# A Greasy Ridge in a Basic Frame: Fitting a Nanobody to a RelE/ParE-Family Toxin

Some protein surfaces ask two things of a binder at once. The site considered here, on a RelE/ParE-family toxin from Periweissella, is built mostly from helices, with one strand at its edge. Its middle is hydrophobic and rewards side chains that can shed water and pack closely. Around that middle stand lysines and arginines, which call for acidic or hydrogen-bonding partners, and one glutamate, which calls for the opposite. The binder is a nanobody, which must meet these demands with three loops, CDR1, CDR2 and CDR3.

Both the structures and the binding effects described below were computed; none was measured in a laboratory. Residues are numbered sequentially along each chain.

Target toxin: MKRKRKFIMYIDSQRHNYFAEYYQQLPKRDRKKMLALMIQIQEINLLIAQRQLWVRRVARDFYELRCYVDRGIMHCAYFFVVNDYYIITNAYLKIDKEQAYQEQLIAEKRKAEWSLTNAN

Starting nanobody: QVQLQESGGGLVQAGGSLRLSCAVSGSTGRVLSVDWYRQAPGKQRELVASLGIGDMTIYADSVKGRFTITRDNAKNTVYLQMNSLKPEDTAVYYCHADFYNRGNPSDSDEYWGQGTQVTVSS

Co-folded model of the target and the binder:
């Protein structure tokens, strides 16, 4: 039986948790919806999550989590698949494709930084 | 059928430390978060600390750097380590949990403990 993966958060060398900072500023209901979605994603195959539109595949082992809340508000987070983990690098309120692309560039940079810190 | 049991409250002098425990029993498979709230006399209940998925933490500004929330998965217990306590930390502290239940997709399956008193003397 395949082991399910778990979300973890990228934390930089100065102990800055970017996802937690975004998440902490959200209304309680939005925070609950994000956590529930993350739990659901951990319980299923990513192909199923993609079919449900809970994630968007950006590239191999690279996804955007998509959490719809009330009235067209969507919270997004980029994550990478590494071994048994989904590593969240950043989260944002999705406004348009250009903003999502700038967040993608940040995610790629942070993944590279994570790899250097956790290369053993 | 979730039950939350707090322990570890008591009387302590200012500058001292306490560790609160919240044992979680019953269905534990879908915990969204386990949190500590507090309520001082004549005040509204306020969030103190929250521990969620991926061990992500939230702290009230008034306790940042002094309080630490952690968990012991083997014991299904969440702890609140309270250091450098001040008289204004005096309150009843409540354990709180949010659960996701696929059979009940409501926004809130919330459970509360009965509370434990923390009293900080000057």
């Amino acid at each position: 039986m395949k082991r399910k993966r778990k979300f973890i958060m990228y934390i930089d060398s100065q102990r800055h948790n970017y996802f937690a900072e975004y998440y902490q500023q959200l209304p309680k209901r939005d925070r609950k919806k994000m956590l529930a979605l993350m739990i659901q994603i951990q319980e299923i195959n990513l192909l199923i999550a993609q079919r449900q539109l809970w994630v968007r595949r950006v590239a191999r082992d690279f996804y955007e989590l998509r959490c719809y809340v009330d009235r067209g508000i969507m919270h997004c987070a980029y994550f990478f698949v590494v071994n048994d983990y989904y590593i969240i690098t950043n989260a944002y309120l999705k406004i348009d494709k250009e903003q999502a692309y700038q967040e993608q560039l940040i995610a790629e940079k942070r993944k590279a930084e994570w790899s250097l810190t956790n290369a053993n | 059928q979730v039950q939350l049991q707090e322990s570890g409250g008591g009387l302590v002098q200012a500058g001292g430390s306490l560790r609160l425990s919240c044992a979680v029993s019953g269905s534990t498979g879908r915990v969204l978060s386990v949190d500590w709230y507090r309520q001082a006399p004549g005040k509204q209940r306020e969030l103190v600390a929250s521990l969620g998925i991926g061990d992500m933490t939230i702290y009230a500004d008034s306790v940042k750097g002094r309080f630490t929330i952690t968990r012991d998965n083997a014991k299904n217990t969440v702890y609140l380590q309270m250091n450098s306590l001040k008289p204004e930390d005096t309150a009843v502290y409540y354990c709180h949990a949010d659960f996701y239940n696929r059979g009940n997709p409501s926004d809130s399956d919330e459970y509360w403990g009965q509370g434990t008193q923390v009293t900080v003397s000057s």

In the starting model, the binder's Leu32, Ile53, Met56 and Ile58 covered the hydrophobic middle, which includes the target's Phe19, Tyr23, Leu35, Ala36, Met38 and Ile39. Arg30 formed a salt bridge with the target's Glu43. In CDR3, Asp98 and Glu110 paired with target lysines, Ser108 hydrogen-bonded to Lys32, and Tyr100 reached Ala36 and Gln40. This nanobody was the first template; each mutant was compared with the template of its moment.

## The central ridge: Leu35, Met38 and Ile39

The first mutant carried Ile53→Val in CDR2 plus Tyr100→Phe in CDR3. On this prediction, the pair would make binding stronger, and it became the new template. Val53 kept the contacts of Ile53 with the target's Leu35, Met38 and Ile39. Phe100 still lay against Ala36 and Gln40 but lost the tyrosine's hydrogen bond to Gln40. Perhaps the aromatic ring mattered more here than the hydroxyl, though the two swaps were not separated.

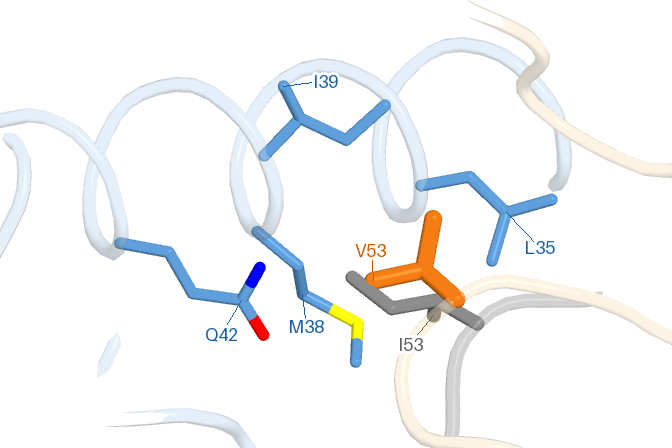
Close-up of Ile53→Val, with the old side chain in gray, the new one in orange and the target's Leu35, Met38, Ile39 and Gln42 in blue. Dashes in these pictures mark polar contacts in a single prediction; some don't hold up in repeat predictions, and the text doesn't count them.

## The CDR1 edge: Glu43 and its neighbors

Next came Arg30→Lys plus Leu32→Asn. The binder bearing both was predicted to engage the target far less tightly than the template, which stayed in place. Arg30 had held the target's Glu43 in a salt bridge, while Leu32 had packed against Leu35, Ala36 and Ile39. The mutant's model settled on no reliable placement, so its new contacts cannot be read. A polar asparagine probably suited that hydrophobic patch poorly; lysine keeps the positive charge, so charge alone does not explain the result.

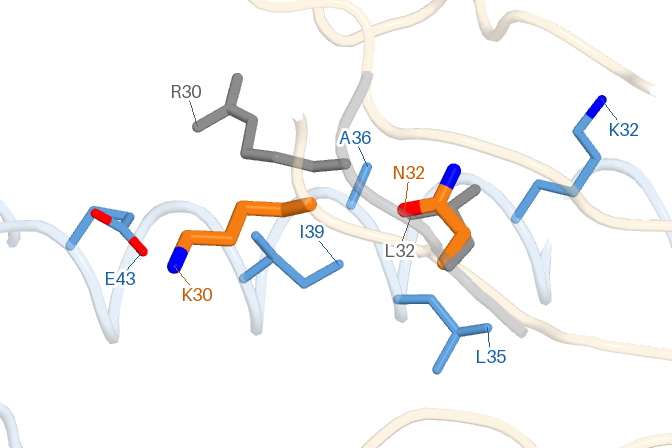
Close-up of Arg30→Lys and Leu32→Asn, with the target's Lys32, Leu35, Ala36, Ile39 and Glu43.

Another mutant combined Arg30→Met with Val31→Phe. Bottom line on the pair: poorer predicted binding, and the template stood. Val31 had made only slight contact with the target's Ile39. Again the model gave no dependable arrangement for either new side chain. Methionine has no charge to offer Glu43, which may have contributed.

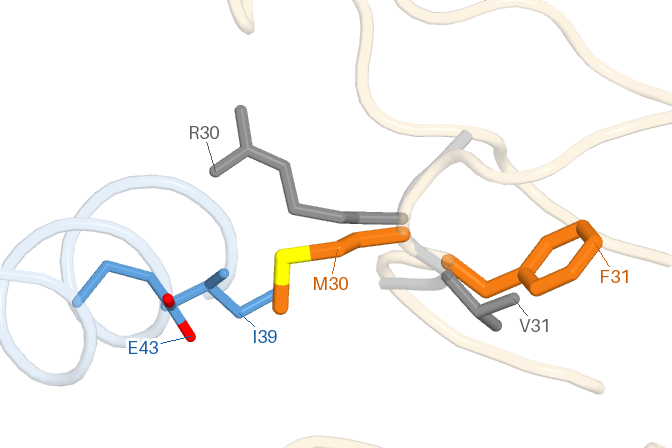
Close-up of Arg30→Met and Val31→Phe, with the target's Ile39 and Glu43.

## CDR3 over Ala36, and the loops beside it

Leu32→Ile plus Ser108→Trp: a worse binder, by prediction, and not carried forward. Ile32 kept all of Leu32's contacts with Leu35, Ala36 and Ile39. Trp108 gave up the serine's hydrogen bond to the target's Lys32 and lay instead against Lys32, Lys33 and Ala36. The binder's Arg30 also came close to the target's Lys4, a meeting of like charges. That repulsion and the lost hydrogen bond are plausible costs, but neither was tested alone.

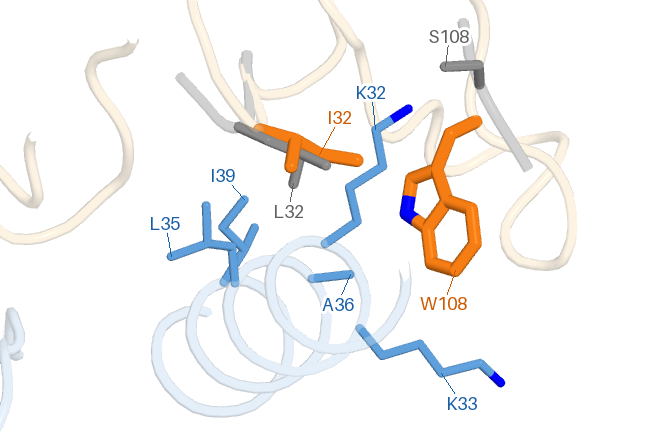
Close-up of Leu32→Ile and Ser108→Trp, with the target's Lys32, Lys33, Leu35, Ala36 and Ile39.

Annotation for Ser33→Val plus Phe100→Thr in the binder: predicted to weaken binding to the target. The template was kept. Residue 33 grazed the target's Leu35 before and after. Thr100, however, kept only a faint contact with Ala36 and lost Gln40, where Phe100 had covered both. Arg30 gained contact with Ile39, while Glu110 lost its salt bridge with Lys32. The smaller, more polar threonine probably filled the space under CDR3 less well.

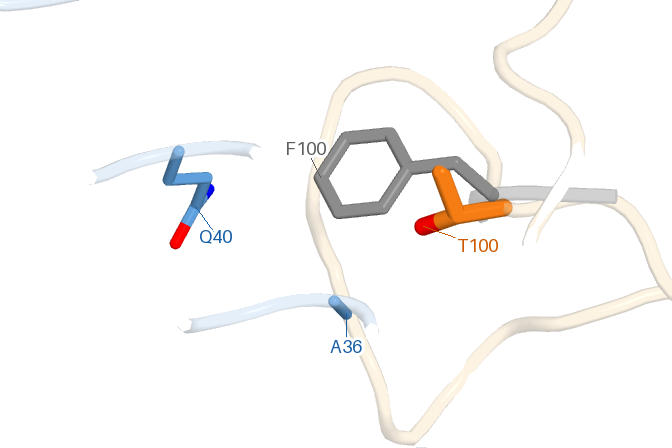
Close-up of Phe100→Thr, with the target's Ala36 and Gln40.

The same CDR3 position changed again in Ile58→Leu plus Phe100→Val. On this prediction, the two swaps would make binding weaker, and the template remained. Leu58, in CDR2, kept Ile58's contacts with the target's Tyr23 and Gln24 and added Ala20. Val100 held Ala36 but not Gln40. Valine is hydrophobic but smaller than phenylalanine and has no ring, so lost coverage may have outweighed the gain at Ala20.

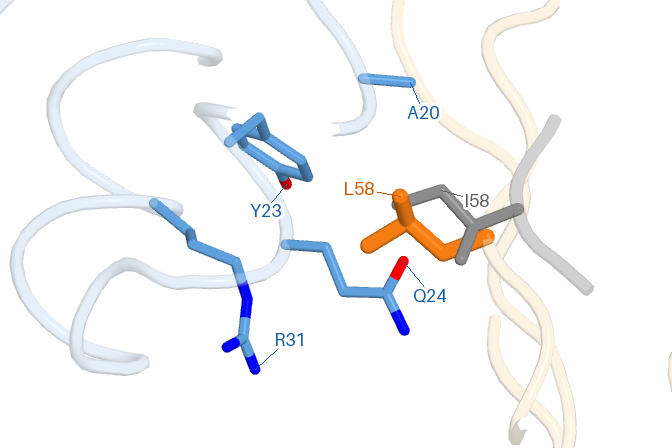
Close-up of Ile58→Leu, with the target's Ala20, Tyr23, Gln24 and Arg31.

## The CDR2 arm: Phe19, Ala20 and the ridge

Two neighboring CDR2 residues changed in Met56→Val plus Thr57→Ile. The binder bearing them was predicted to engage the target far more tightly than the template did, and it took over as template. Met56 had touched the target's Met9, Phe19, Ala20 and Tyr23; Val56 kept all but Met9. Thr57 had made no steady contact, whereas Ile57 lightly touched Ala20. Ile58 also gained contact with Arg31. These modest changes do not account for so large an effect.

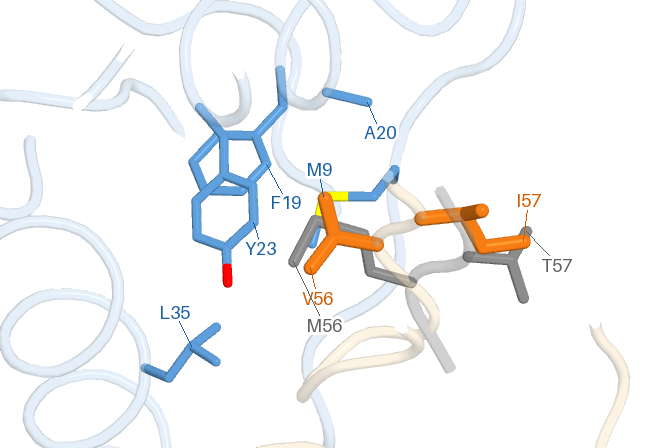
Close-up of Met56→Val and Thr57→Ile, with the target's Met9, Phe19, Ala20, Tyr23 and Leu35.

The next mutant bore Val53→Lys plus Arg102→Phe. Bottom line on the pair: much poorer predicted binding, with the template unchanged. Val53 had rested on Leu35, Met38 and Ile39, and Arg102 had lightly touched the target's Glu43. No trustworthy arrangement emerged for the mutant. A charged lysine facing three hydrophobic side chains is a likely liability, although the CDR3 swap may have shared in the loss.

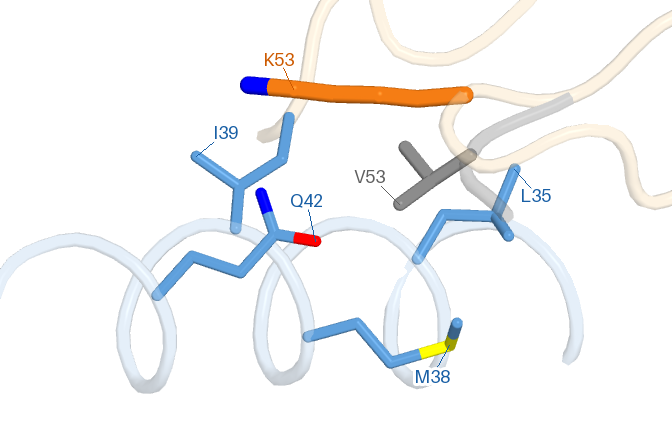
Close-up of Val53→Lys, the variant laid onto the earlier design's pose, with the target's Leu35, Met38, Ile39 and Gln42.

Val53→Leu plus Phe100→Ile: a far worse binder, as modeled, so the template held. Val53 had covered the same three ridge residues, and Phe100 had covered Ala36 and Gln40. The model once more failed to place the new side chains reliably. Both replacements are hydrophobic, so loss of greasy character is no explanation; the contacts leave the cause open.

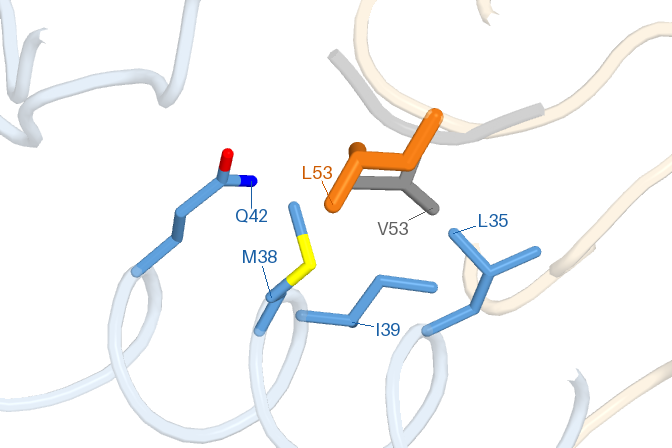
Close-up of Val53→Leu, with the target's Leu35, Met38, Ile39 and Gln42.

## From Leu35 to the basic rim

Annotation for Gly52→Ala plus Ser106→Asp in the binder: predicted to strengthen binding to the target. This mutant became the template. Gly52, in CDR2, had only skimmed the target's Leu35; Ala52 packed against it. Ser106, in CDR3, had made no steady contact, while Asp106 lay against the target's Arg29. Val56 gained Met9 and Ile58 lost Arg31. An acidic side chain beside an arginine is a sensible match, but the share owed to each swap is unknown.

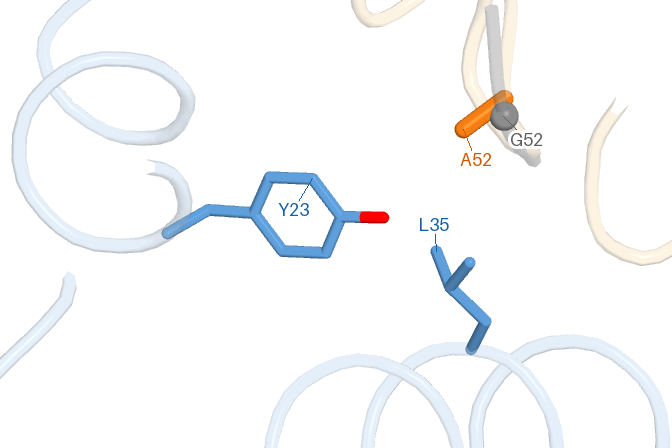
Close-up of Gly52→Ala, with the target's Tyr23 and Leu35.

Arg30→Ser was then joined to Ile58→Tyr. On this prediction, the pair would make binding far weaker, and it was set aside. By now Arg30 both touched Ile39 and bridged to Glu43; Ser30 kept the first contact and lost the salt bridge. Tyr58 retained Gln24 but lost the target's Tyr23. Asp106 gained a salt bridge with Lys33, evidently not enough to compensate. Serine's lack of charge offers a partial explanation.

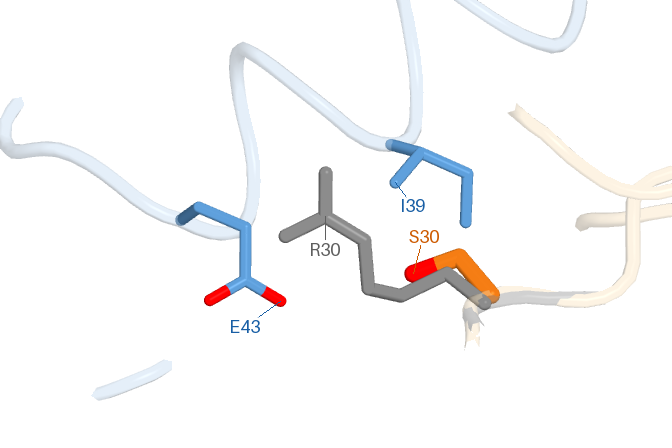
Close-up of Arg30→Ser, with the target's Ile39 and Glu43.

The next pair was Leu32→Tyr plus Val56→Leu. The binder bearing it was predicted to engage the target far less tightly than the template, which survived. Tyr32 kept Leu35 and Ile39 but exchanged Ala36 for Lys32. Leu56 reproduced every contact of Val56. Ile57 gained a backbone hydrogen bond to Gln24 and Ile58 regained Arg31, while Glu110 lost its salt bridge with Lys28. That lost charge pair may have hurt, but the contacts do not explain the size of the drop.

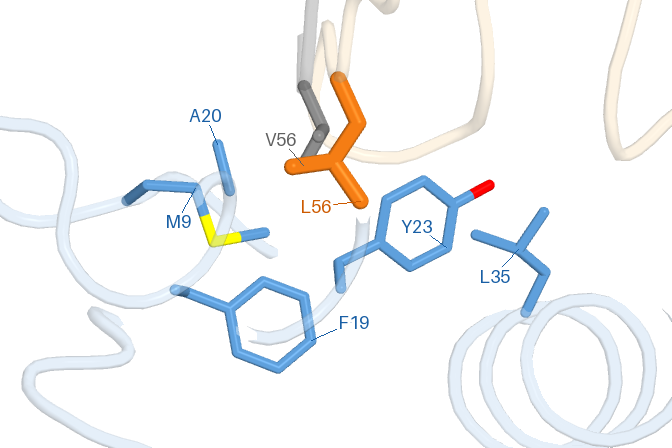
Close-up of Val56→Leu, with the target's Met9, Phe19, Ala20, Tyr23 and Leu35.

At the basic rim, Ser108→Leu was paired with Glu110→Tyr. Bottom line on these CDR3 swaps: poorer predicted binding, and no change of template. Leu108 lay against the target's Lys32 but lost the hydrogen bond Ser108 had made to it. Tyr110 found no steady partner, whereas Glu110 had bridged to both Lys28 and Lys32. Leu32 gained contact with Lys32. Removing a negative charge from between two lysines is the likeliest cost.

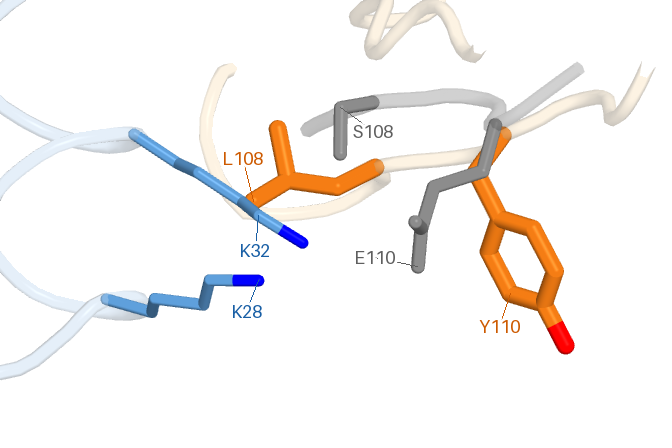
Close-up of Ser108→Leu and Glu110→Tyr, with the target's Lys28 and Lys32.

## The CDR2 turn and the strand edge

Ala52→Val plus Tyr59→Ser: a far worse binder, by prediction, and the template stayed. Val52 still packed against Leu35, and Ser59 brushed Gln24, where Tyr59 had made no steady contact. Yet the whole pose shifted. Asp55 gained a salt bridge with the target's Lys6, Ile57 a backbone hydrogen bond to Asn17, and Val56 a contact with Phe7, while Val56 lost Ala20 and Tyr23. Valine's extra bulk may have disturbed the fit, though Tyr59→Ser could also have contributed.

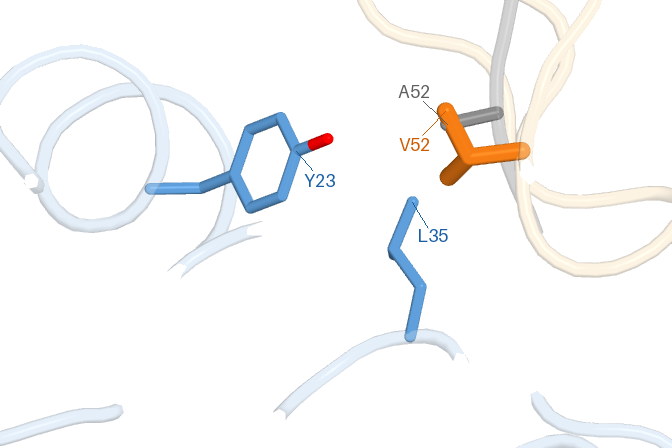
Close-up of Ala52→Val, with the target's Tyr23 and Leu35.

Annotation for Leu32→Asp plus Val56→Trp in the binder: predicted to weaken binding to the target greatly. The template was retained. Asp32 kept only Ile39, losing Leu35 and Ala36. Trp56 gave up Ala20 and Tyr23; it packed against Phe7, Met9, Phe19, Leu35 and Met38, and its side chain hydrogen-bonded to the backbone of Phe7. The pose shifted, bringing Tyr37 and Leu47 to the target's Arg31 and Tyr37 also to Lys28, while Val53 lost Met38 and Phe100 lost Gln40. An acid on a hydrophobic patch and a bulky ring in valine's place are both plausible faults.

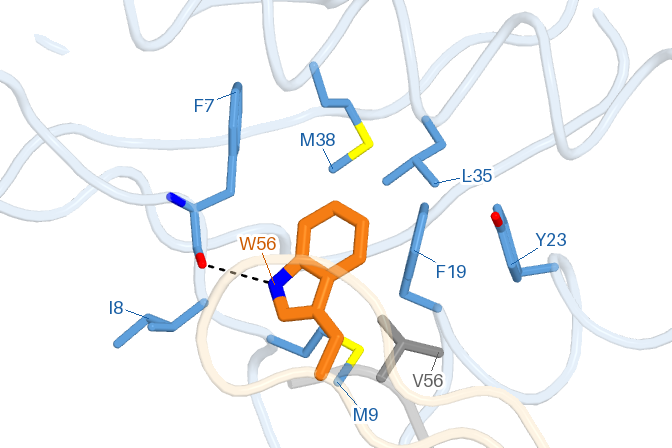
Close-up of Val56→Trp, with the target's Phe7, Ile8, Met9, Phe19, Tyr23, Leu35 and Met38.

The last mutant carried Arg30→His plus Gly54→Ile. On this prediction, the pair would make binding weaker, and it was not adopted. His30 kept Ile39 but lost the salt bridge with Glu43. Gly54 had lightly touched Phe7, Ile8 and Met9; Ile54 packed instead against Phe19, Leu35 and Met38. Val53 lost Leu35 and Met38, and Glu110 lost its bridge to Lys32, despite new contacts from Ala52 to Tyr23 and Ile58 to Arg31 and a backbone hydrogen bond from Ile57 to Gln24. The larger Ile54 may have displaced Val53 from the ridge.

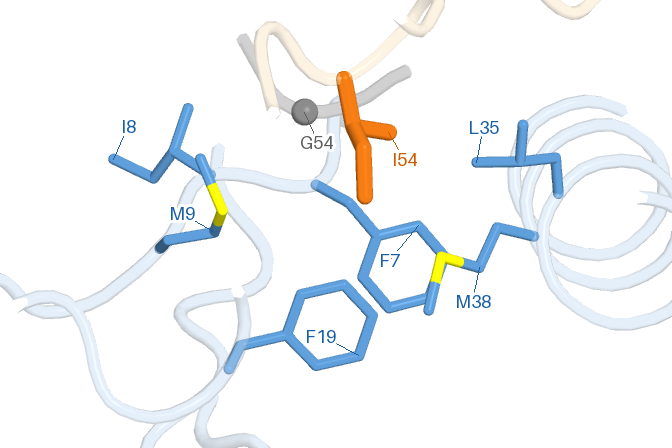
Close-up of Gly54→Ile, with the target's Phe7, Ile8, Met9, Phe19, Leu35 and Met38.

## The assembled binder

The overall best was therefore the template formed by Gly52→Ala plus Ser106→Asp, which also carried Ile53→Val, Tyr100→Phe, Met56→Val and Thr57→Ile. It was predicted to bind far more strongly than the starting nanobody, through a confidently modeled interface.

Final nanobody: QVQLQESGGGLVQAGGSLRLSCAVSGSTGRVLSVDWYRQAPGKQRELVASLAVGDVIIYADSVKGRFTITRDNAKNTVYLQMNSLKPEDTAVYYCHADFFNRGNPDDSDEYWGQGTQVTVSS

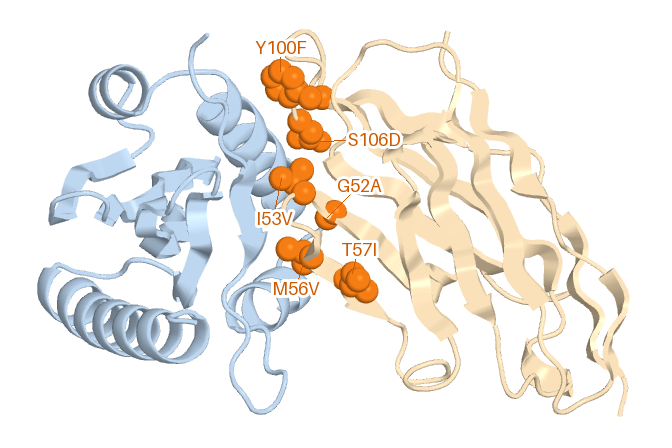
The whole final complex, with the target in pale blue, the binder in pale orange and the side chains that differ from the start shown as orange spheres.

## What this site asks of a binder

The predictions favor a compact hydrophobic CDR2 against the central ridge: Ala52 at Leu35, Val53 across Leu35, Met38 and Ile39, and Val56 near Phe19, Ala20 and Tyr23. Ile58 was the preferred neighbor at Tyr23 and Gln24. Larger residues at 52, 54 and 56, and lysine or leucine at 53, all appeared in weaker mutants, so added bulk or charge here deserves caution. Matching contacts were no guarantee: Leu56 kept all of Val56's and still sat in a far weaker mutant.

In CDR1, the predictions favor Leu32 on the hydrophobic patch and Arg30 beside Glu43; every replacement tried at either position came in a losing pair. In CDR3, they favor an aromatic residue at 100, over Ala36 and Gln40, with Phe100 preferred to the smaller Thr, Val or Ile. Around the basic rim, they favor Glu110 near Lys28 and Lys32, Asp98 and Ser108 at Lys32, and probably Asp106 near Arg29; Asp98 was never varied.

Because every mutant carried two swaps, these are preferences for combinations as much as for single residues. The safest reading is to keep the middle hydrophobic and closely fitted, keep acids facing the lysines and arginines, and keep the arginine facing Glu43.